# Designing a minibinder for a cupin domain-containing protein

The target was a cupin domain-containing protein from Alphaproteobacteria.

Target sequence: MARTMRRGEARVLDLPGRIATEVASAATGASSSTVRLVEIAPGTTSRGPHLHDGFEEVIHVLEGTGVLRTDGGDHPLAPGDTALVPSGERHQTVNTGDVTLALFCVFPVADIRPGTREFESWDSA

Starting binder: SLSLASLTWKLEQLQLEIFDLEDEAAKADSEEQEEIYQKIAALKEAFDYYLREYEEEEKEKKKQ

Predicted complex (target, then binder):
């Protein structure tokens, strides 16, 4: 049955320099999708390099500017851009602007925790 | 000491665990709820600890 969820009911991951609002996931009854609205403050390194093993991530830029940093280099991000991060590719979304970088992030799994791997730095394996 | 990246990851995992337990508590009977809230309290203490570690590490990096 279709259902709607008010934004005020969503899980808010309120982290230093980064807010992630999980508007869809297993917690909201999804079976195959996670959607996060991610807001990254200027001038912060709030999250390190990471990858998603077993699923891709689609990142759509709502506001602000930045880069999608990968092992292969930086890819510019501007409002309206869409990036696809393949399974297993290390990446980091970096706010290079002076306003909030707001992202709409979609994952084709209902829970991203089992497949997400975090790295201390770009030098770590 | 843990890097800012590792501390942020730890903070996120703790928040997700707390949310999962809160959802579980909403469905539990009163005896189960008491046990679940004790676990939540412990996780909130851990979150506060790692948040302070993050803030102290952030201050040290800004001095450099």
């Amino acid at each position: 049955m279709a259902r709607t969820m008010r934004r005020g009911e969503a899980r808010v991951l309120d982290l230093p320099g980064r807010i992630a609002t999980e508007v869809a996931s297993a917690a909201t009854g999804a079976s195959s999708s996670t959607v996060r609205l991610v807001e990254i403050a200027p001038g912060t390194t709030s999250r390190g390099p990471h990858l998603h093993d077993g699923f891709e991530e689609v990142i759509h830029v709502l506001e602000g500017t930045g880069v999608l940093r990968t092992d292969g280099g930086d890819h510019p991000l501007a409002p309206g851009d869409t990036a696809l991060v393949p399974s297993g590719e290390r990446h980091q979304t970096v706010n290079t602007g002076d306003v909030t970088l707001a992202l709409f992030c979609v994952f084709p799994v209902a829970d991203i925790r089992p497949g997400t791997r975090e790295f201390e730095s770009w030098d770590s394996a | 000491s843990l890097s800012l990246a590792s501390l942020t990851w730890k903070l996120e995992q703790l928040q997700l665990e707390i949310f999962d337990l809160e959802d579980e508590a909403a469905k539990a009977d009163s005896e189960e709820q008491e046990e679940i809230y004790q676990k939540i309290a412990a996780l909130k203490e851990a979150f506060d600890y790692y948040l302070r570690e993050y803030e102290e590490e952030e201050k040290e990096k800004k001095k450099q």

All structures and binding changes here came from a computational model's assessment of predicted interfaces, and none was measured.

## Leu16Met, Phe19Leu, Asp23Glu

The first variant gave the binder methionine in place of Leu16, leucine in place of Phe19 and glutamate in place of Asp23. It was less likely to bind, by the model. On the binder's first helix, Met16 still lay against target Leu13 and Arg113, and Glu23 kept the salt bridge to target Arg11. However, the Phe19 ring had covered target Arg11, Val12 and Leu13, whereas the smaller leucine reached only Arg11. That lost coverage was the likeliest cost, and the starting binder remained the working design.

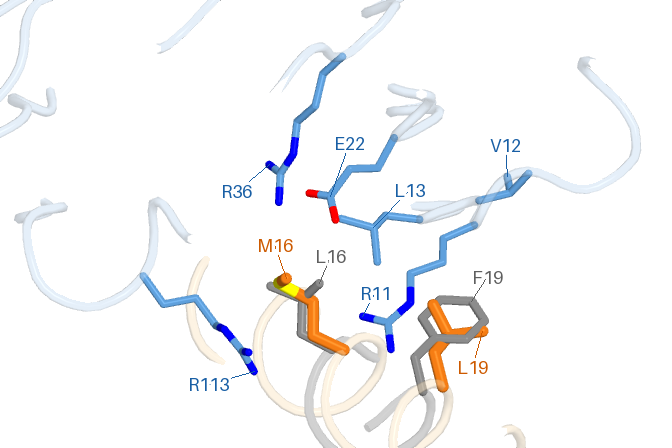
Leu16Met and Phe19Leu near target Arg11, Val12 and Leu13, with old side chains gray, new ones orange and target residues blue. Dashes in these pictures mark polar contacts in a single prediction; a bond that most other predictions lack is treated as absent in the text.

## Glu22Lys, Asp29Ser, Tyr37Glu

Lysine in place of Glu22, serine in place of Asp29 and glutamate in place of Tyr37 were predicted to be harmless, though no improvement. None of these binder positions touched the target steadily before or after, which probably explains their tolerance of charge changes. The mutations were not kept.

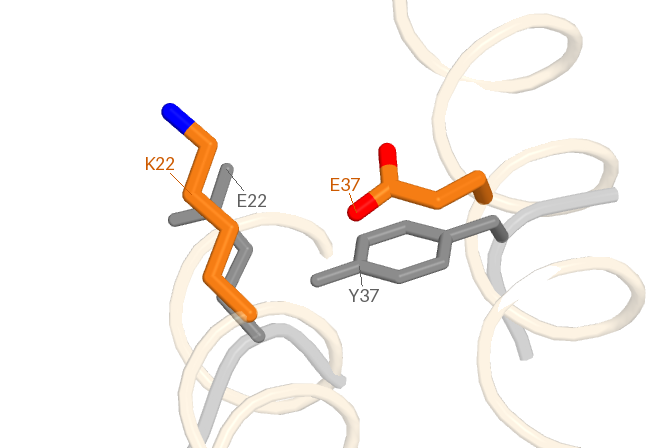
Glu22Lys and Tyr37Glu, with no target residue near enough to draw.

## Ala5Ile, Glu12Lys, Gln15Ala

With isoleucine in place of Ala5, lysine in place of Glu12 and alanine in place of Gln15, the binder was far less likely to bind, by the model. No reliable binding arrangement emerged. Binder Glu12 had formed salt bridges with target Arg18 and Arg36, so lysine would bring positive charge to an already positive site. Alanine also could not supply Gln15's hydrogen bond to the backbone of target Asp14. The variant was dropped.

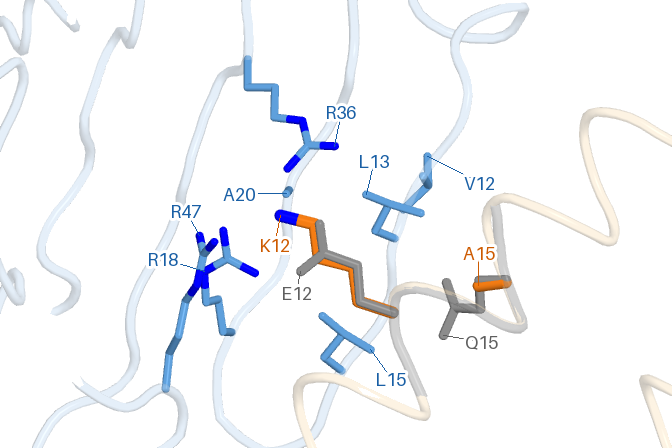
Glu12Lys and Gln15Ala laid onto the earlier pose, near target Leu13, Arg18 and Arg36.

## Ser6Tyr, Glu12Lys, Glu17Val

Tyrosine in place of Ser6, lysine in place of Glu12 and valine in place of Glu17 were predicted to be very harmful. Again the model could not place the binder with confidence. Binder Ser6 had hydrogen-bonded to target Glu120, while Glu17 had only grazed target Arg113. The charge reversal at position 12, shared with the previous variant, was the leading suspect. The working design stood.

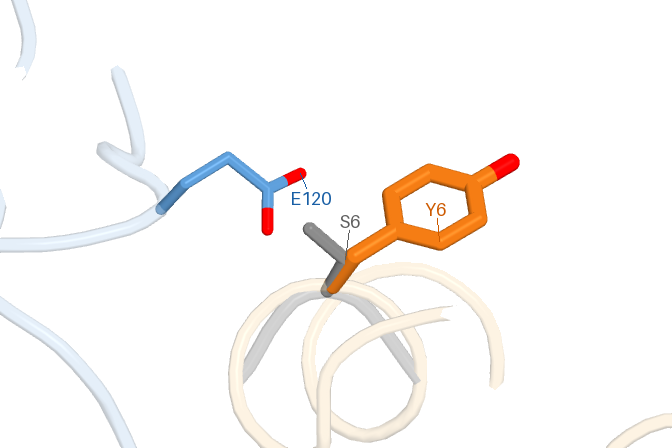
Ser6Tyr laid onto the earlier pose, beside target Glu120.

## Leu11Phe, Glu12Asp, Asp20Glu

Next came phenylalanine in place of Leu11, aspartate in place of Glu12 and glutamate in place of Asp20. By the model, binding became much less likely, and no dependable pose was found. Every charge was preserved, so geometry probably mattered. The shorter Asp12 might not reach its arginine partners, Phe11 might crowd target Pro16, and Glu20 might fit poorly where aspartate had bridged target Arg11 and Arg113. None was retained.

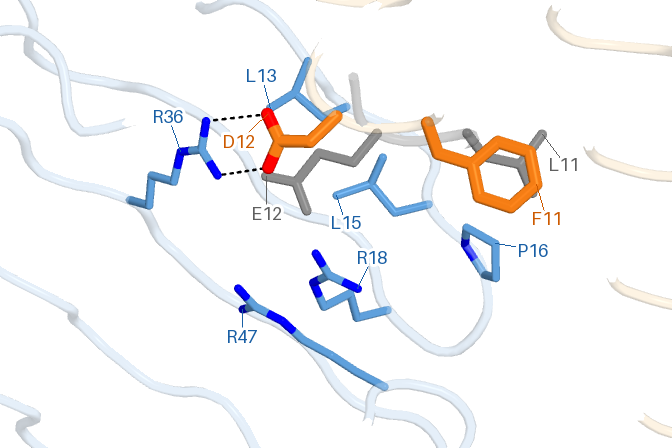
Glu12Asp and Leu11Phe near target Pro16, Arg18 and Arg36.

## Ala5Pro, Thr8Asp, Trp9His

Proline in place of Ala5, aspartate in place of Thr8 and histidine in place of Trp9 were predicted to be helpful. Binder Ala5 had only brushed target Gly48, but proline, which suits a helix's first turn, rested against Gly48 and Glu120. Thr8 had touched target Leu15 and hydrogen-bonded to the Ser46 backbone. Asp8 still bonded to Ser46, met target Arg47 and added a salt bridge to Arg18, plausibly a gain in this basic region. His9 kept tryptophan's contact with target Glu118 but lost Thr116. This became the working design.

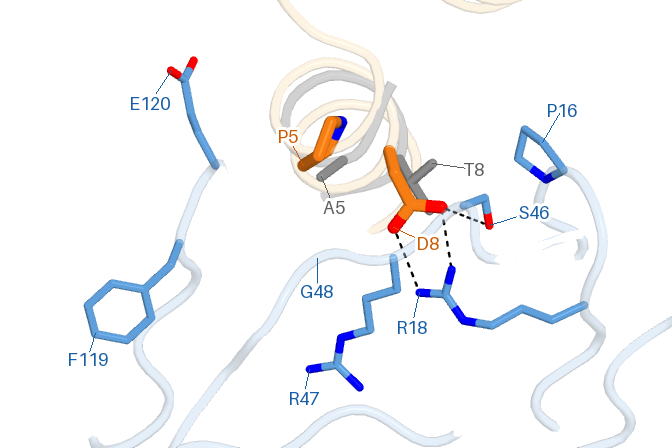
Thr8Asp and Ala5Pro with target Arg18, Ser46, Arg47, Gly48 and Glu120.

## His9Tyr, Leu11Ala, Tyr54Trp

Tyrosine in place of His9, alanine in place of Leu11 and tryptophan in place of Tyr54 made the binder far less likely to bind, by the model. Tyr9 still met target Glu118, but Ala11 scarcely reached target Pro16, which leucine had covered. On the binder's second helix, Trp54 kept tyrosine's contact with Pro16 but lost target Ser46, as did binder Asp8. A poorer fit around these target loops seemed responsible, and the variant was set aside.

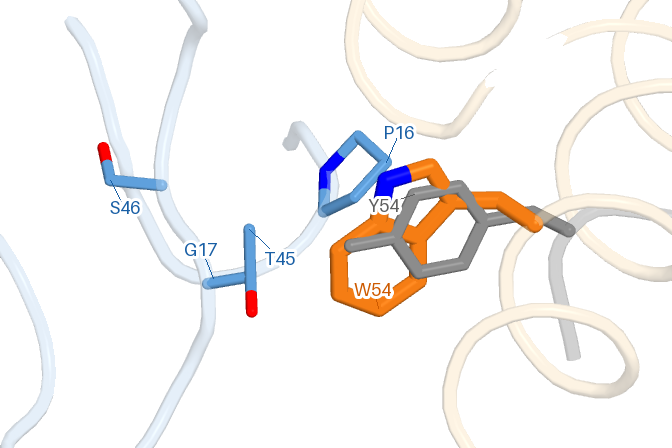
Tyr54Trp near target Pro16 and Ser46.

## Gln13Met, Phe19Tyr, Tyr54Phe

The binder was more likely to bind, by the model, with methionine in place of Gln13, tyrosine in place of Phe19 and phenylalanine in place of Tyr54. Tyr19 preserved the ring's coverage of target Arg11, Val12 and Leu13 and added a hydrogen bond to the Val12 backbone, a plausible source of the gain. Met13, like glutamine, only skimmed target Arg113. Phe54 touched target Pro16 and Ser46 without needing a hydroxyl. All three entered the working design.

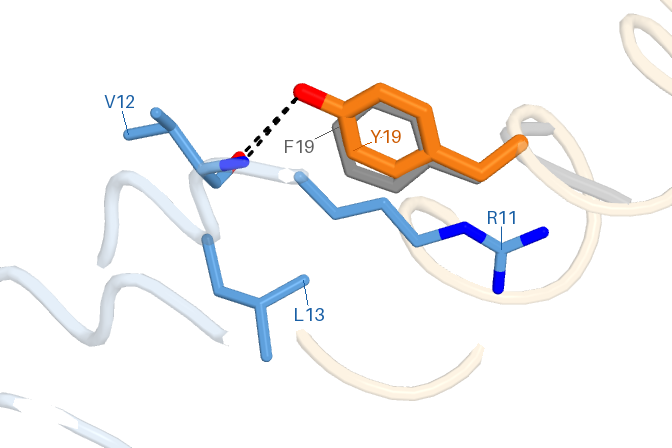
Phe19Tyr against target Arg11, Val12 and Leu13.

## Asp20Asn, Asp23Ile, Phe54Glu

Asparagine in place of Asp20, isoleucine in place of Asp23 and glutamate in place of Phe54 were predicted to be strongly harmful. The binder adopted a different pose. Its aspartates had both paired with target Arg11, and Asp20 also with Arg113. Now Glu54 engaged those arginines, far from the Pro16 site of the old ring, while Asn20 bonded to target Glu120. Removing both charges and the ring probably undermined the original arrangement. The variant was discarded.

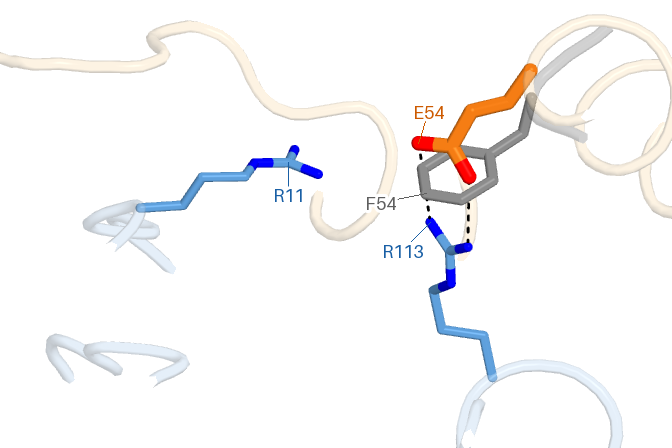
Phe54Glu with target Arg11 and Arg113, the old binder laid onto the new pose.

## Leu11Val, Glu12Ser, Asp23Phe

A variant with valine in place of Leu11, serine in place of Glu12 and phenylalanine in place of Asp23 was much less likely to bind, by the model. Its position on the target was uncertain. Neutral residues could not replace the salt bridges from binder Glu12 to target Arg18 and Arg36, or from Asp23 to target Arg11, and valine offered less reach toward target Pro16. The working design stayed.

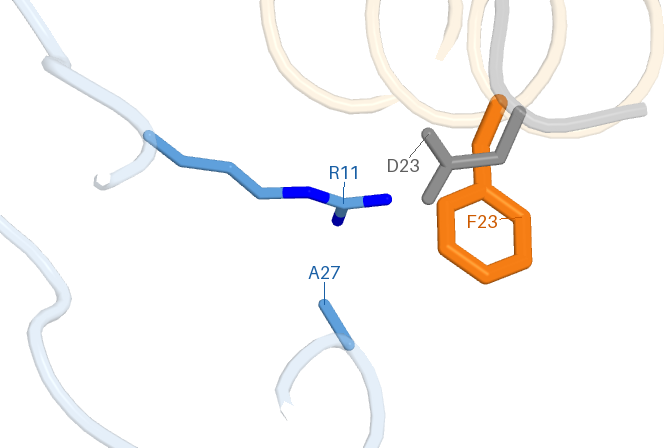
Asp23Phe laid onto the earlier pose, near target Arg11 and Ala27.

## Ser6Ala, Asp29Gly, Glu35Ala

Alanine in place of Ser6, glycine in place of Asp29 and alanine in place of Glu35 were predicted to be harmless, with no clear benefit. Binder Ser6's hydrogen bond to target Glu120 gave way to a faint contact, suggesting that the bond was dispensable. The other two positions remained off the interface. Nothing was carried forward.

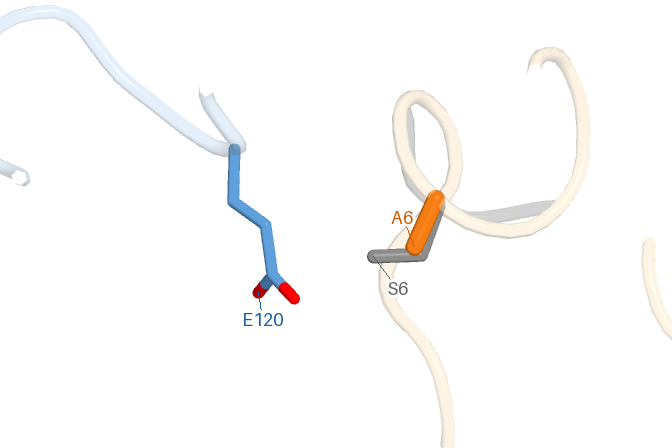
Ser6Ala beside target Glu120.

## Ser6Lys, Asp8Thr, Tyr19Trp

Binding was less likely, by the model, with lysine in place of Ser6, threonine in place of Asp8 and tryptophan in place of Tyr19. Lys6 gained a salt bridge to target Glu120, but Thr8 lacked aspartate's links to target Arg18 and Arg47. Trp19 covered the same target residues as tyrosine without the hydrogen bond to Val12. Binder Gln15 also lost its bond to target Asp14, and binder Asp20 its pairing with Arg11. These losses apparently outweighed the gain, and the variant was not kept.

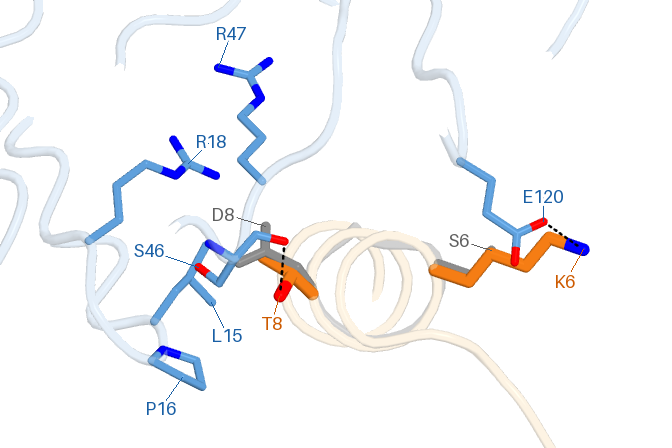
Asp8Thr and Ser6Lys with target Arg18, Ser46, Arg47 and Glu120.

## Ser6Ala, Phe47Tyr, Asp48Ala

Together, alanine in place of Ser6, tyrosine in place of Phe47 and alanine in place of Asp48 were predicted to be helpful. Ala6 again gave up the bond to target Glu120. On the binder's second helix, position 47 still only grazed target Asp14, and position 48 made no steady contact. Binder Asp8 gained contact with target Pro16, while binder Glu12 lost target Leu13 and Arg18. The contacts did not explain the improvement, but this became the working design.

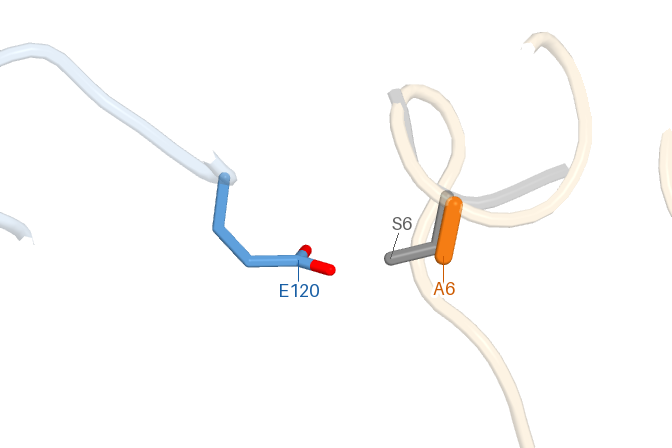
Ser6Ala next to target Glu120.

## Pro5Gln, Glu12Gln, Leu16Ile

Glutamine in place of Pro5, glutamine in place of Glu12 and isoleucine in place of Leu16 were predicted to be very harmful. Gln5 actually extended proline's contacts, adding target Phe119 and a hydrogen bond to the Gly48 backbone, and Ile16 kept leucine's partners. However, Gln12 made a hydrogen bond to target Arg36 where glutamate had made a salt bridge, and binder Asp8 lost target Pro16 and Ser46. The missing charge may have mattered most. The variant was dropped.

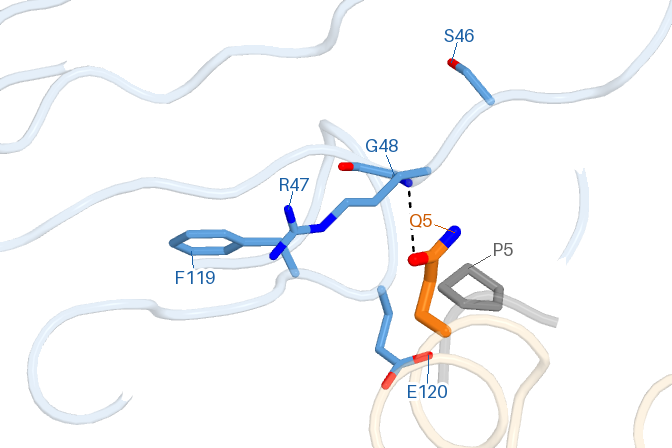
Pro5Gln near target Gly48, Phe119 and Glu120.

## Leu11Ile, Glu12Asp, Tyr19Trp

Isoleucine in place of Leu11, aspartate in place of Glu12 and tryptophan in place of Tyr19 left the binder far less likely to bind, by the model. No trustworthy pose appeared. Trp19 had allowed one earlier, so suspicion fell on the shortened acid facing target Arg36 and the altered branching beside target Pro16. The working design was unchanged.

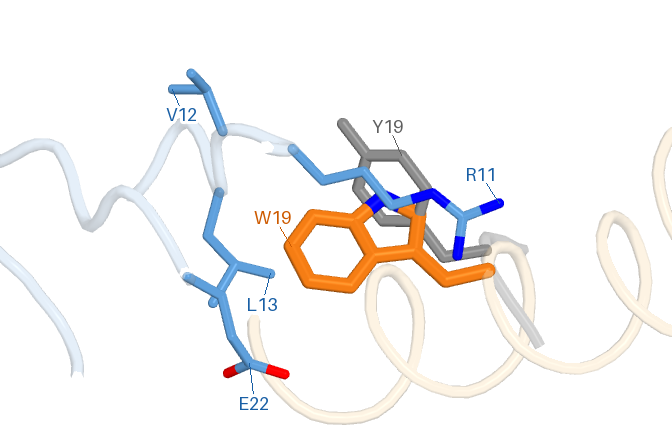
Tyr19Trp near target Arg11, Val12 and Leu13.

## Leu16Ile, Asp20Tyr, Phe54Ile

Isoleucine in place of Leu16, tyrosine in place of Asp20 and isoleucine in place of Phe54 were predicted to be severely harmful. Tyr20 made no steady contact, forfeiting the salt bridges to target Arg11 and Arg113. Ile16 lost target Leu13, while Ile54 and binder Asp8 both lost target Ser46. New contacts near the binder's N-terminus apparently could not compensate, and the variant was discarded.

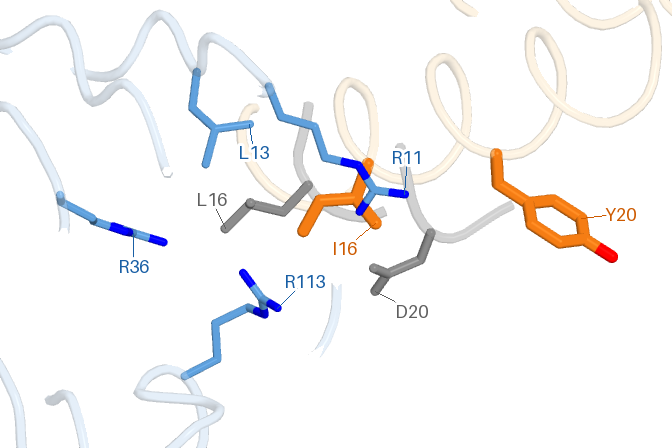
Leu16Ile and Asp20Tyr near target Arg11, Leu13 and Arg113.

## The final design and what the predictions favored

The best design overall was the Ser6Ala, Phe47Tyr, Asp48Ala variant, which also carried Pro5, Asp8, His9, Met13, Tyr19 and Phe54. By the model, it was far more likely to bind than the starting binder, and its interface was predicted with confidence.

Final binder: SLSLPALDHKLEMLQLEIYDLEDEAAKADSEEQEEIYQKIAALKEAYAYYLREFEEEEKEKKKQ

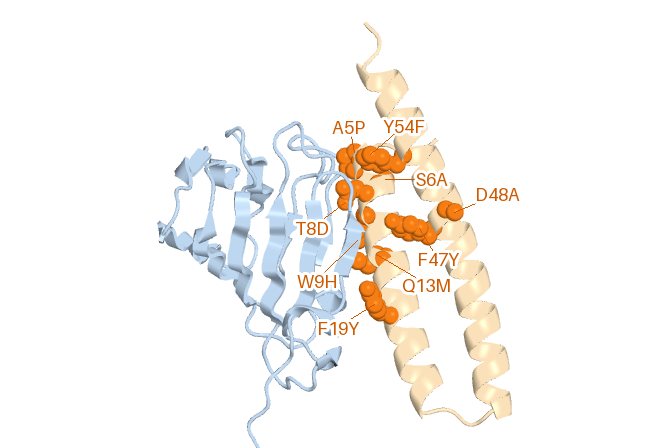
The final complex, with the target pale blue, the binder pale orange and side chains differing from the start as orange spheres.

Mutations always came in groups, so preferences at single positions were inferences. Above all, the predictions favored acids along the binder's first helix, facing target arginines: Asp8 at Arg18, Glu12 at Arg36, Asp20 at Arg11 and Arg113, and Asp23 at Arg11. Every variant that replaced Glu12 fared far worse, even with aspartate or glutamine.

They also favored closely fitting nonpolar surfaces, with binder Leu11 and Phe54 against target Pro16, and binder Leu16 against target Leu13 and Arg113. At binder position 19 they favored tyrosine, whose ring covered target Arg11 to Leu13 while it hydrogen-bonded to the backbone. Binder Pro5, His9 and Gln15 supplied supporting contacts, whereas position 6 tolerated alanine and positions off the interface accepted varied substitutions.

The changes to avoid, by these predictions, were neutralizing or reversing the interface acids, reshaping binder Leu11 or Leu16, and removing or enlarging the aromatic rings at binder positions 19 and 54.